A phenylalanine ends the chain of this target, the curli production assembly/transport component CsgE from Prolixibacteraceae. In the starting model, an antibody Fv gathers residues from both its chains around that ring and also reaches across neighbouring strands and helices. All structures and binding outcomes here are computed, not measured.

Target: MEIEIDGLLVDDTKTKTGKDFYDLFYGSWEAPKDAKNFTITISEKPFRLSSTLIVVSINDTPVYQSVLQPRQDIVEGLSQDAISTTQSYLANYEEIMKQLNGDDMAGSGIF

Starting Fv: VH: EVQLLESGGGLVQPGGSLRLSCAASGFTLSSFTMSWVRQAPGKGLEWVSAIQIPPLFKYYADSVKGRFTISRDNSKNTLYLQMNSLRAEDTAVYYCAKLDALEIYWGQGTLVTVSS VL: DIQMTQSPSSLSASVGDRVTITCRASQSIYDLLNWYQQKPGKAPKLLIYAASYLESGVPSRFSGSGSGTDFTLTISSLQPEDFATYYCQQFRKGHKLTFGQGTKVEIK

Folding the sequences together gives this model.
Amino acid sequence: MEIEIDGLLVDDTKTKTGKDFYDLFYGSWEAPKDAKNFTITISEKPFRLSSTLIVVSINDTPVYQSVLQPRQDIVEGLSQDAISTTQSYLANYEEIMKQLNGDDMAGSGIF
Amino acid sequence: EVQLLESGGGLVQPGGSLRLSCAASGFTLSSFTMSWVRQAPGKGLEWVSAIQIPPLFKYYADSVKGRFTISRDNSKNTLYLQMNSLRAEDTAVYYCAKLDALEIYWGQGTLVTVSS
Amino acid sequence: DIQMTQSPSSLSASVGDRVTITCRASQSIYDLLNWYQQKPGKAPKLLIYAASYLESGVPSRFSGSGSGTDFTLTISSLQPEDFATYYCQQFRKGHKLTFGQGTKVEIK
């Protein structure tokens, strides 16, 4: 029997606020139908002198980035948007690959 | 150092066409979402179009859909805006913009004047 | 689309005055709001990012506050070089970039 591996979610956060973002993301994350063999990494990187970006990557490609503030309501909003962005990327992956040589593909979201 | 240099602006009659170019240096253009933002004389800033990093989605303001086409040439590290069926209300300074997380890096702008 | 409504459209103030500019989003943008300064003939210059973070090299008399839908840019003591037009801009992922209509600050 072949074992099928769904997505993998990796916590690479360094701060309390980043961990809170990860926990919210993890708690609400549901992979799109038929999405398999992907790794989602949630990490932090410095942004400017006094701020931090939260970064959500799929297979090492950043798909969501935002400045992270230590306020629960902001962290909740950012994690919800990150979930939606990541789900949209995975759900549209095959269509995106079919359209790699096209210039006129309409997106459902803005960067 | 990030640098964005727009060119291709000028005077054109209504119904005419122009292609704007934005030469990028200091970064790989295909690694970032790129955008065009315009500003009519004495008016505010209006987003026009964007091209997202892979996957390659293109986005347009409603006022320009069907008339403008955003594109890029990765070998020349250059962003383009093909503007067709130009109207008087398209008269503006057009800025090339690099989007990095929340930050916009702006070019110097190129003036497009659509007038009879 | 997320509409950004900025007020006032213009104001006149004296050197040393405290100036407050407001920006309201039509739906929550969390803290994803930038403030720009633009002088005639120049591209916009970033002042504040993510509602409240001061960009490097920007004087400390500039500050930003707010989250959700209501945001404020404050200049604590207006200087002659602060004559400019100020724009707010939302940057919420999944939405088109939109800008406030601008606030022209004139120094008496």

Numbering runs sequentially along each chain. Binder residues carry VH or VL; unlabelled residues are the target's.

## Variant 1

It seems that VH L56→I + VH Y105→R + VL Y30→F is inconsequential for predicted binding. In CDR-L1, phenylalanine still lies against helical G77 and D81 but loses the hydrogen bond to D81, suggesting the hydroxyl is dispensable. VH I56 is peripheral, and VH R105 brings a like charge near R48. The starting design stays.

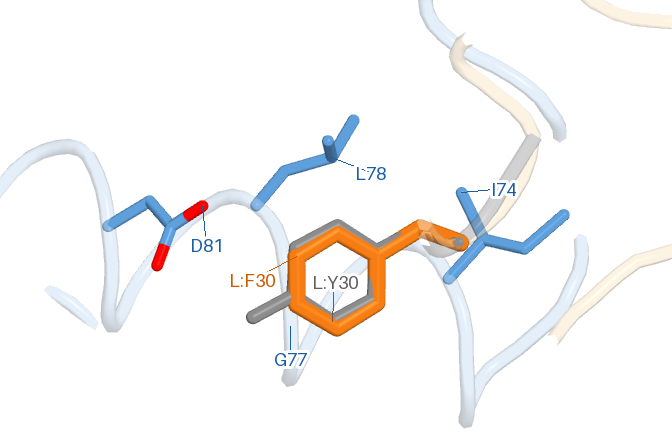
VL Y30→F beside G77 and D81, with the old side chain gray, the new one orange and target residues blue. Each close-up shows one of several predicted models, with close polar atoms joined by dashes; some don't hold up in repeat predictions, and the text doesn't count them.

## Variant 2

My guess is that VH Y59→T + VL Y49→L + VL Y53→F leaves predicted binding about unchanged. In CDR-H2, threonine gives up the packing and backbone hydrogen bond at G109. Framework VL L49 keeps only F47, while VL F53 adds V67. Several contacts with F111 also disappear, so the contacts don't readily explain the tie.

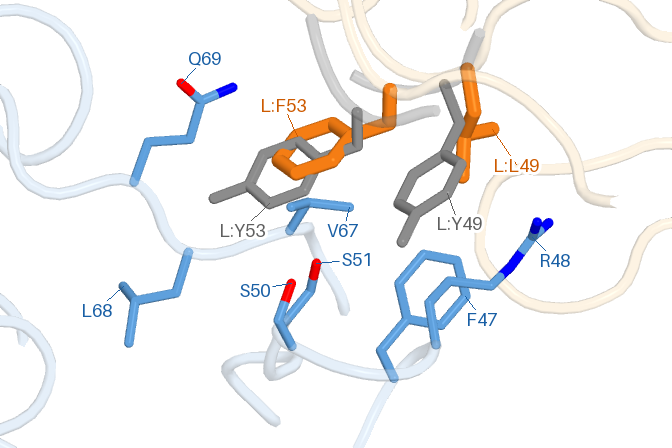
VL Y53→F and VL Y49→L near F47, S51, V67 and Q69.

## Variant 3

Where VL Y30→Q + VL G94→E is made, predicted affinity falls sharply. No reliable pose emerges. Removing the ring from the helix could be responsible, as could putting an acid in CDR-L3 where glycine made a backbone hydrogen bond with I110.

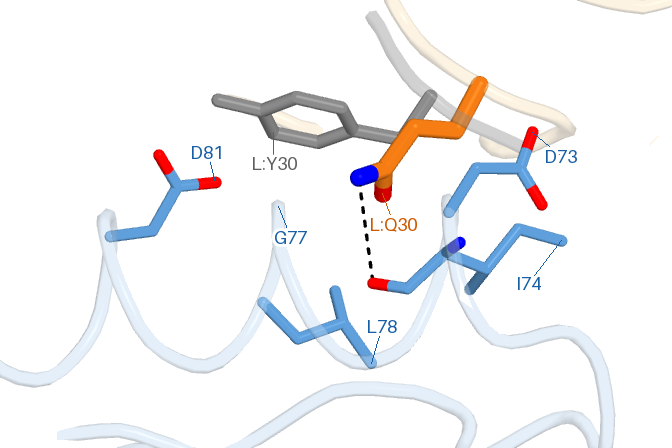
VL Y30→Q beside G77, L78 and D81.

## Variant 4

The VH K58→R variant is predicted to associate about as readily as the starting design. This CDR-H2 residue trades a backbone hydrogen bond with M105 for one with G107 and leans on D104. Either basic side chain seems to suit this acidic loop.

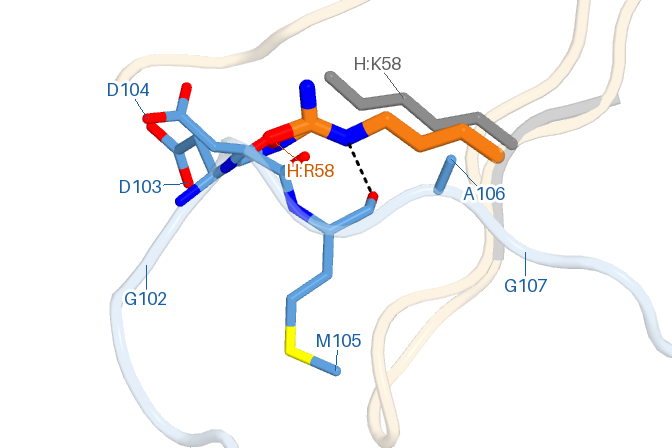
VH K58→R near D104, M105 and G107.

## Variant 5

With VH L102→F + VL Y30→K in place, the target is predicted to be engaged far worse. The model cannot settle on a pose. Phenylalanine may crowd CDR-H3 where leucine met V67, but this second steep loss without a ring at VL 30 makes me suspect that position too.

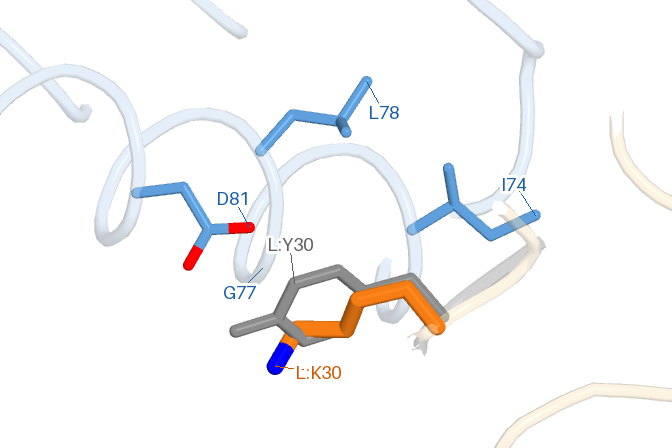
VL Y30→K beside G77, L78 and D81.

## Variant 6

Under VL Y53→N + VL G94→N, computed binding is essentially unaffected. The pose shifts as CDR-L2 releases S51 and Q69 and VL 94 loses its bond to I110. New contacts, VH P54 with Y89 and VL Y30 with I74, may compensate. The starting design still stands.

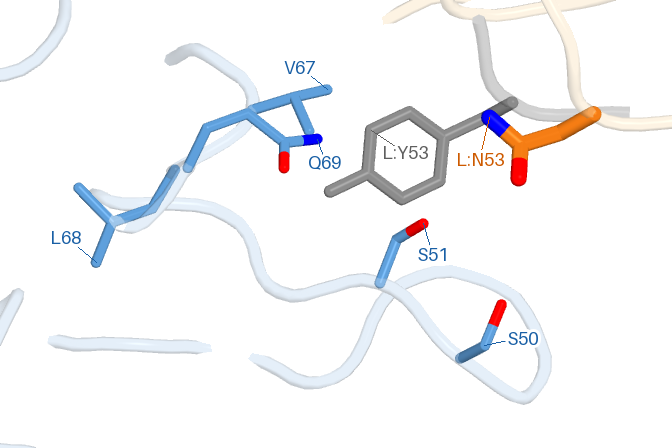
VL Y53→N near S50, S51 and Q69.

## Variant 7

It seems that VH P55→L + VL D31→N, placed in the starting design, is favorable to predicted binding. Leucine in CDR-H2 covers Y89 and I96, as proline did, and VH P54 now reaches T61. Asparagine in CDR-L1 stays against Q69 and I74, though the hydrogen bond to Q69 drops out here. A freer loop or less charge beside hydrophobic I74 could explain the gain. Both changes carry forward.

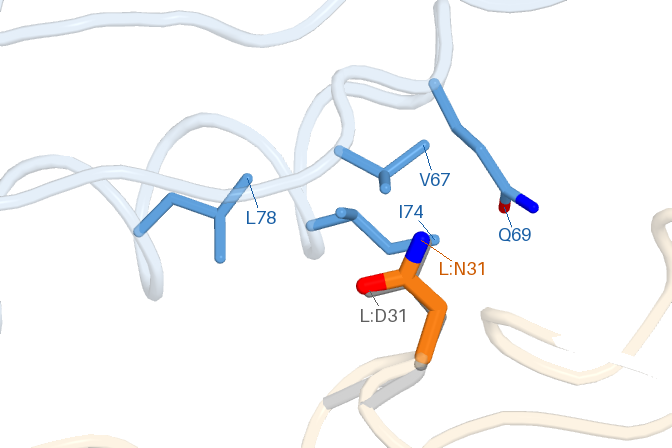
VL D31→N near Q69 and I74.

## Variant 8

My guess is that VL L32→G strengthens predicted binding. Leucine rested on L78, whereas glycine makes no lasting contact, and VL Y30 loses its bond to D81. However, VL N31 now hydrogen-bonds to the V67 backbone, VH Q52 bonds to the F111 backbone, and VL Y49 reaches V67. Removing bulk from CDR-L1 probably lets its neighbours seat better. This becomes the best design so far.

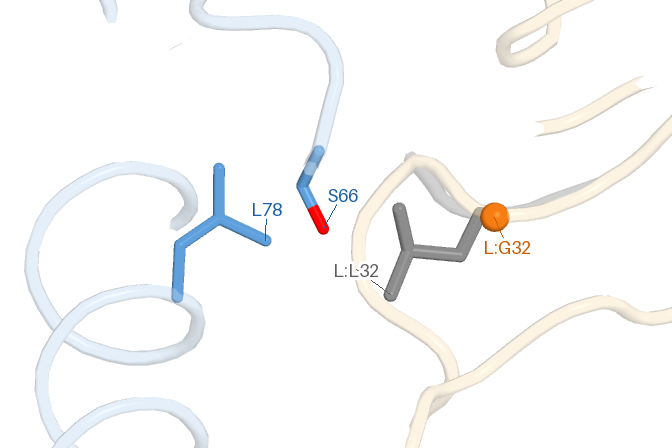
VL L32→G near S66 and L78.

## Variant 9

Where VH A50→V + VH L55→V + VH K58→M is made, predicted affinity is roughly preserved. VH V50 still meets F111, but the shorter VH V55 loses Y89, and methionine forfeits the salt bridge that VH K58 now makes with D104. The pose shifts and CDR-H2 sheds further contacts, leaving the tie unexplained.

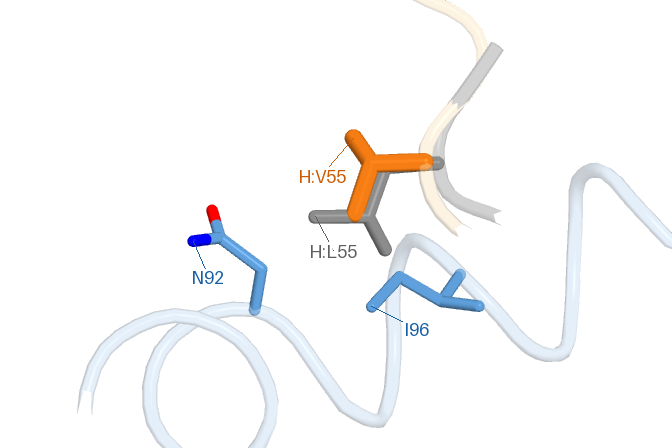
VH L55→V near N92 and I96, with the old binder laid onto the new pose.

## Variant 10

The VH F57→L + VL Y30→F + VL Y49→F variant is predicted to associate about as readily as the best design so far. Leucine in CDR-H2 leaves I96 and only grazes M105. Both VL rings keep most of their packing, although VL 30 loses D81 and VL 49 its bond to S51. Neither hydroxyl looks essential.

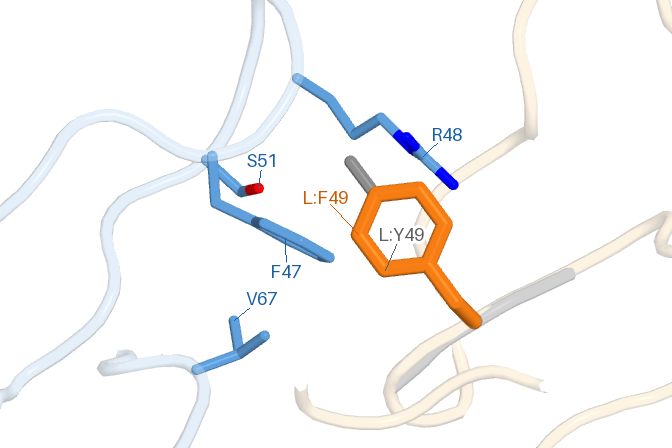
VL Y49→F near F47, R48, S51 and V67.

## Variant 11

With VL G32→R in place, the target is predicted to be engaged far worse. Arginine fills the vacant space, touching L78 and hydrogen-bonding to S66 and the Q65 backbone. Yet VH Q52 loses its bond to F111, and VH F57 leaves I96. I infer that a bulky, charged group fits poorly here, whatever bonds it adds.

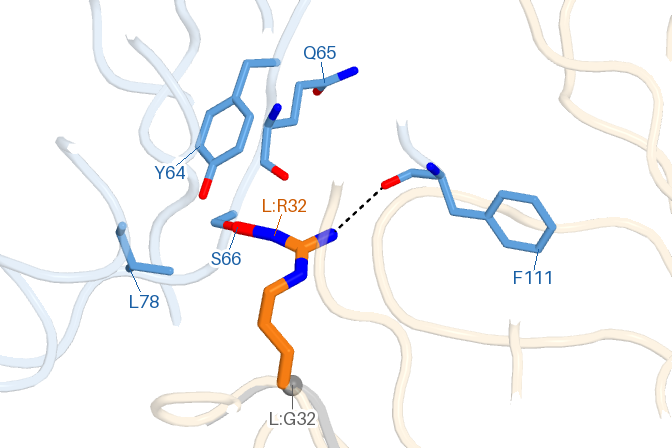
VL G32→R among Q65, S66 and L78.

## Variant 12

Under VH L56→V, computed binding is essentially unaffected. Leucine only brushes L100, and valine brushes L100 and M105, as befits a CDR-H2 position on the rim. The VH Q52 bond to F111 vanishes here too, so its loss alone is unlikely to explain the previous result.

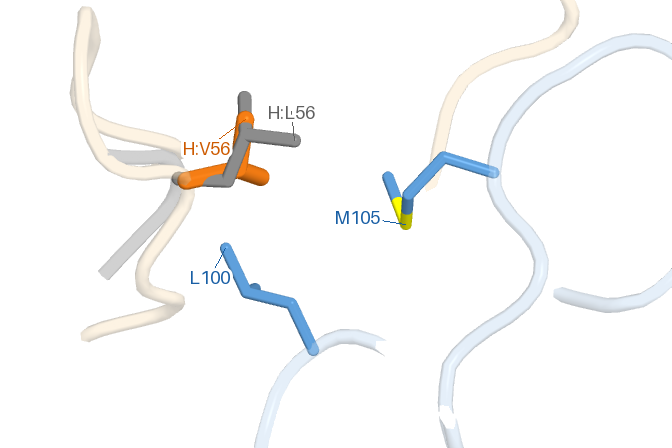
VH L56→V near L100 and M105.

## Variant 13

It seems that VH Y59→I + VL N31→L + VL Y49→L is unfavorable to predicted binding. Isoleucine trades G107, G109 and I110 for F111. VL L49 keeps only F47, a retreat tolerated in variant 2. VL L31 still touches Q69 and I74 but loses the hydrogen bonds to Q69 and the V67 backbone, making it my main suspect, though it is not isolated.

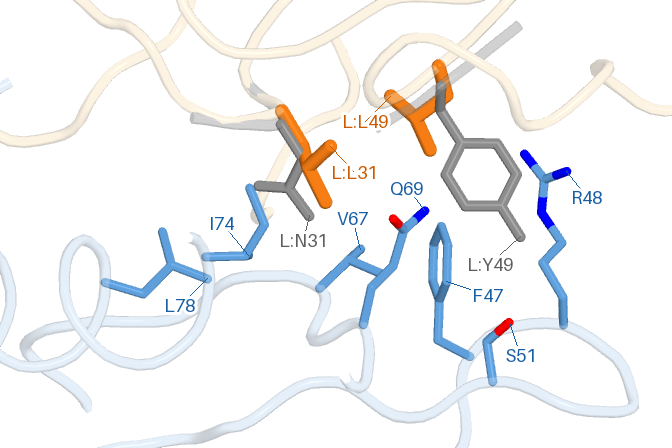
VL N31→L and VL Y49→L near F47, V67, Q69 and I74.

## Variant 14

My guess is that VH L56→G + VL K93→Y leaves predicted binding about unchanged. Glycine remains peripheral. In CDR-L3, tyrosine keeps Y64 and T85 but exchanges F111 for V63 and Q65, with a hydrogen bond to the V63 backbone. It looks like an even trade.

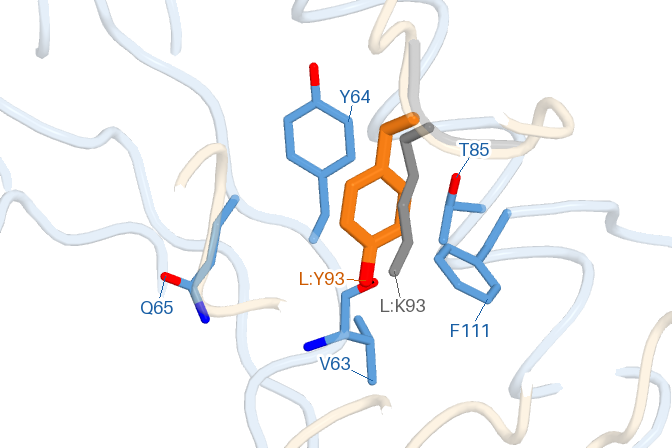
VL K93→Y among V63, Y64, Q65, T85 and F111.

## Variant 15

Where VH A101→E + VH L102→V is made, predicted affinity holds about level. In CDR-H3, glutamate keeps L53, leaves F47 and forms a salt bridge with K45, while valine moves from V67 to F47. Lost packing elsewhere, including VL K93 on T85 and F111, may offset the new ion pair. Variant 8 remains the best design so far.

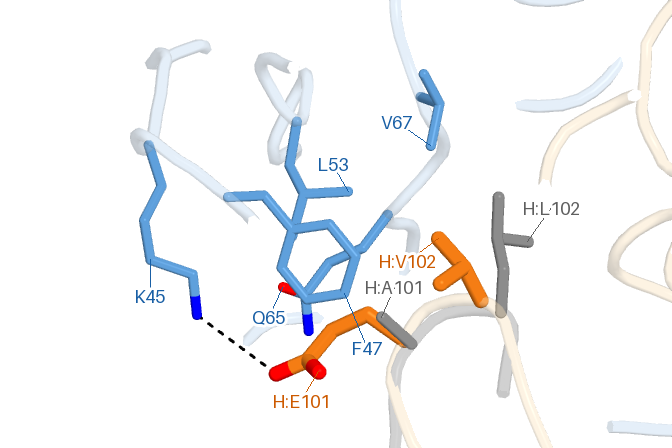
VH A101→E and VH L102→V near K45, F47, L53 and V67.

## Variant 16

The VH F57→L + VH Y59→I + VH E103→L variant is predicted to associate more readily than the best design so far. VH L57 keeps M105 but not I96, and VH I59 lies on G109 and F111. In CDR-H3, VH L103 exchanges a salt bridge with R48 for contact with F47, which VH L102 also reaches. The first two changes appeared earlier in variants that brought no gain, so I suspect the hydrophobic cover on F47, though it was never tested alone. All three are kept.

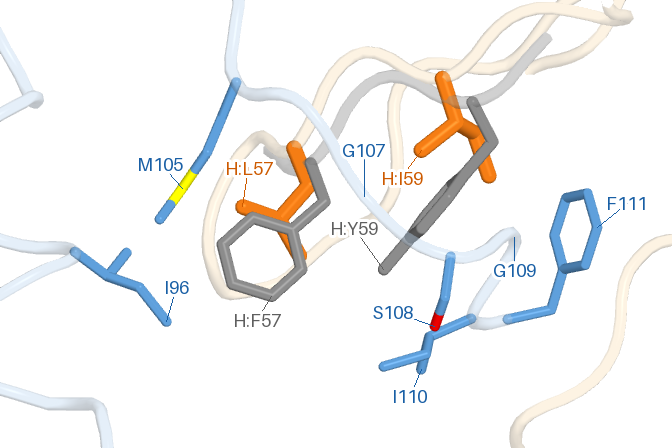
VH Y59→I and VH F57→L near I96, M105, G109 and F111.

## What the predictions favor

The best design overall is variant 16, carrying VH P55→L + VH F57→L + VH Y59→I + VH E103→L + VL D31→N + VL L32→G. It is predicted to bind far better than the start, with moderate confidence in the modelled interface.

Final Fv: VH: EVQLLESGGGLVQPGGSLRLSCAASGFTLSSFTMSWVRQAPGKGLEWVSAIQIPLLLKIYADSVKGRFTISRDNSKNTLYLQMNSLRAEDTAVYYCAKLDALLIYWGQGTLVTVSS VL: DIQMTQSPSSLSASVGDRVTITCRASQSIYNGLNWYQQKPGKAPKLLIYAASYLESGVPSRFSGSGSGTDFTLTISSLQPEDFATYYCQQFRKGHKLTFGQGTKVEIK

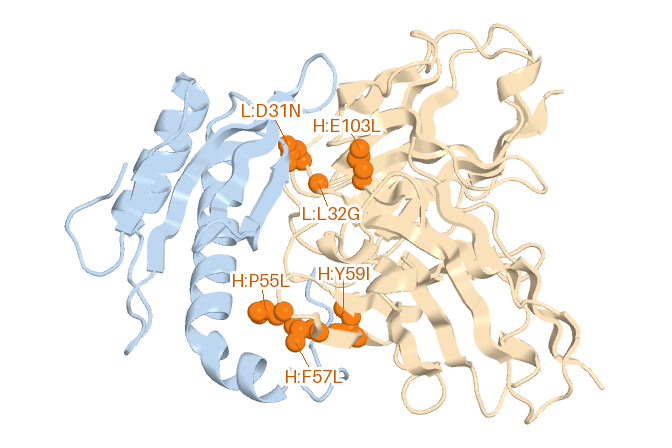
The whole final complex, with the target pale blue, the binder pale orange and side chains that differ from the start as orange spheres.

The predictions favor a largely hydrophobic pocket for F111, built from VH T33, W47, A50, I59 and L99 with VL L97. On the strands, F47 and V67 suit VH L102, VH L103 and a ring at VL 49, while helical Y89 and I96 take a leucine at VH 55. The helix at G77 appears to want an aromatic residue at VL 30, with or without a hydroxyl.

Polar partners surround this packing: a neutral amide at VL 31 for Q69 and the V67 backbone, VL E55 for R48, and VL R92 for D81. Those salt bridges were never tested, whereas VH 56 and VH 58 tolerate varied side chains.

The clearest preference is for glycine at VL 32, and arginine there is the clearest thing to avoid. With less certainty, since they came alongside other changes, the predictions also discourage glutamine or lysine at VL 30, leucine at VL 31, glutamate at VL 94 and phenylalanine at VH 102.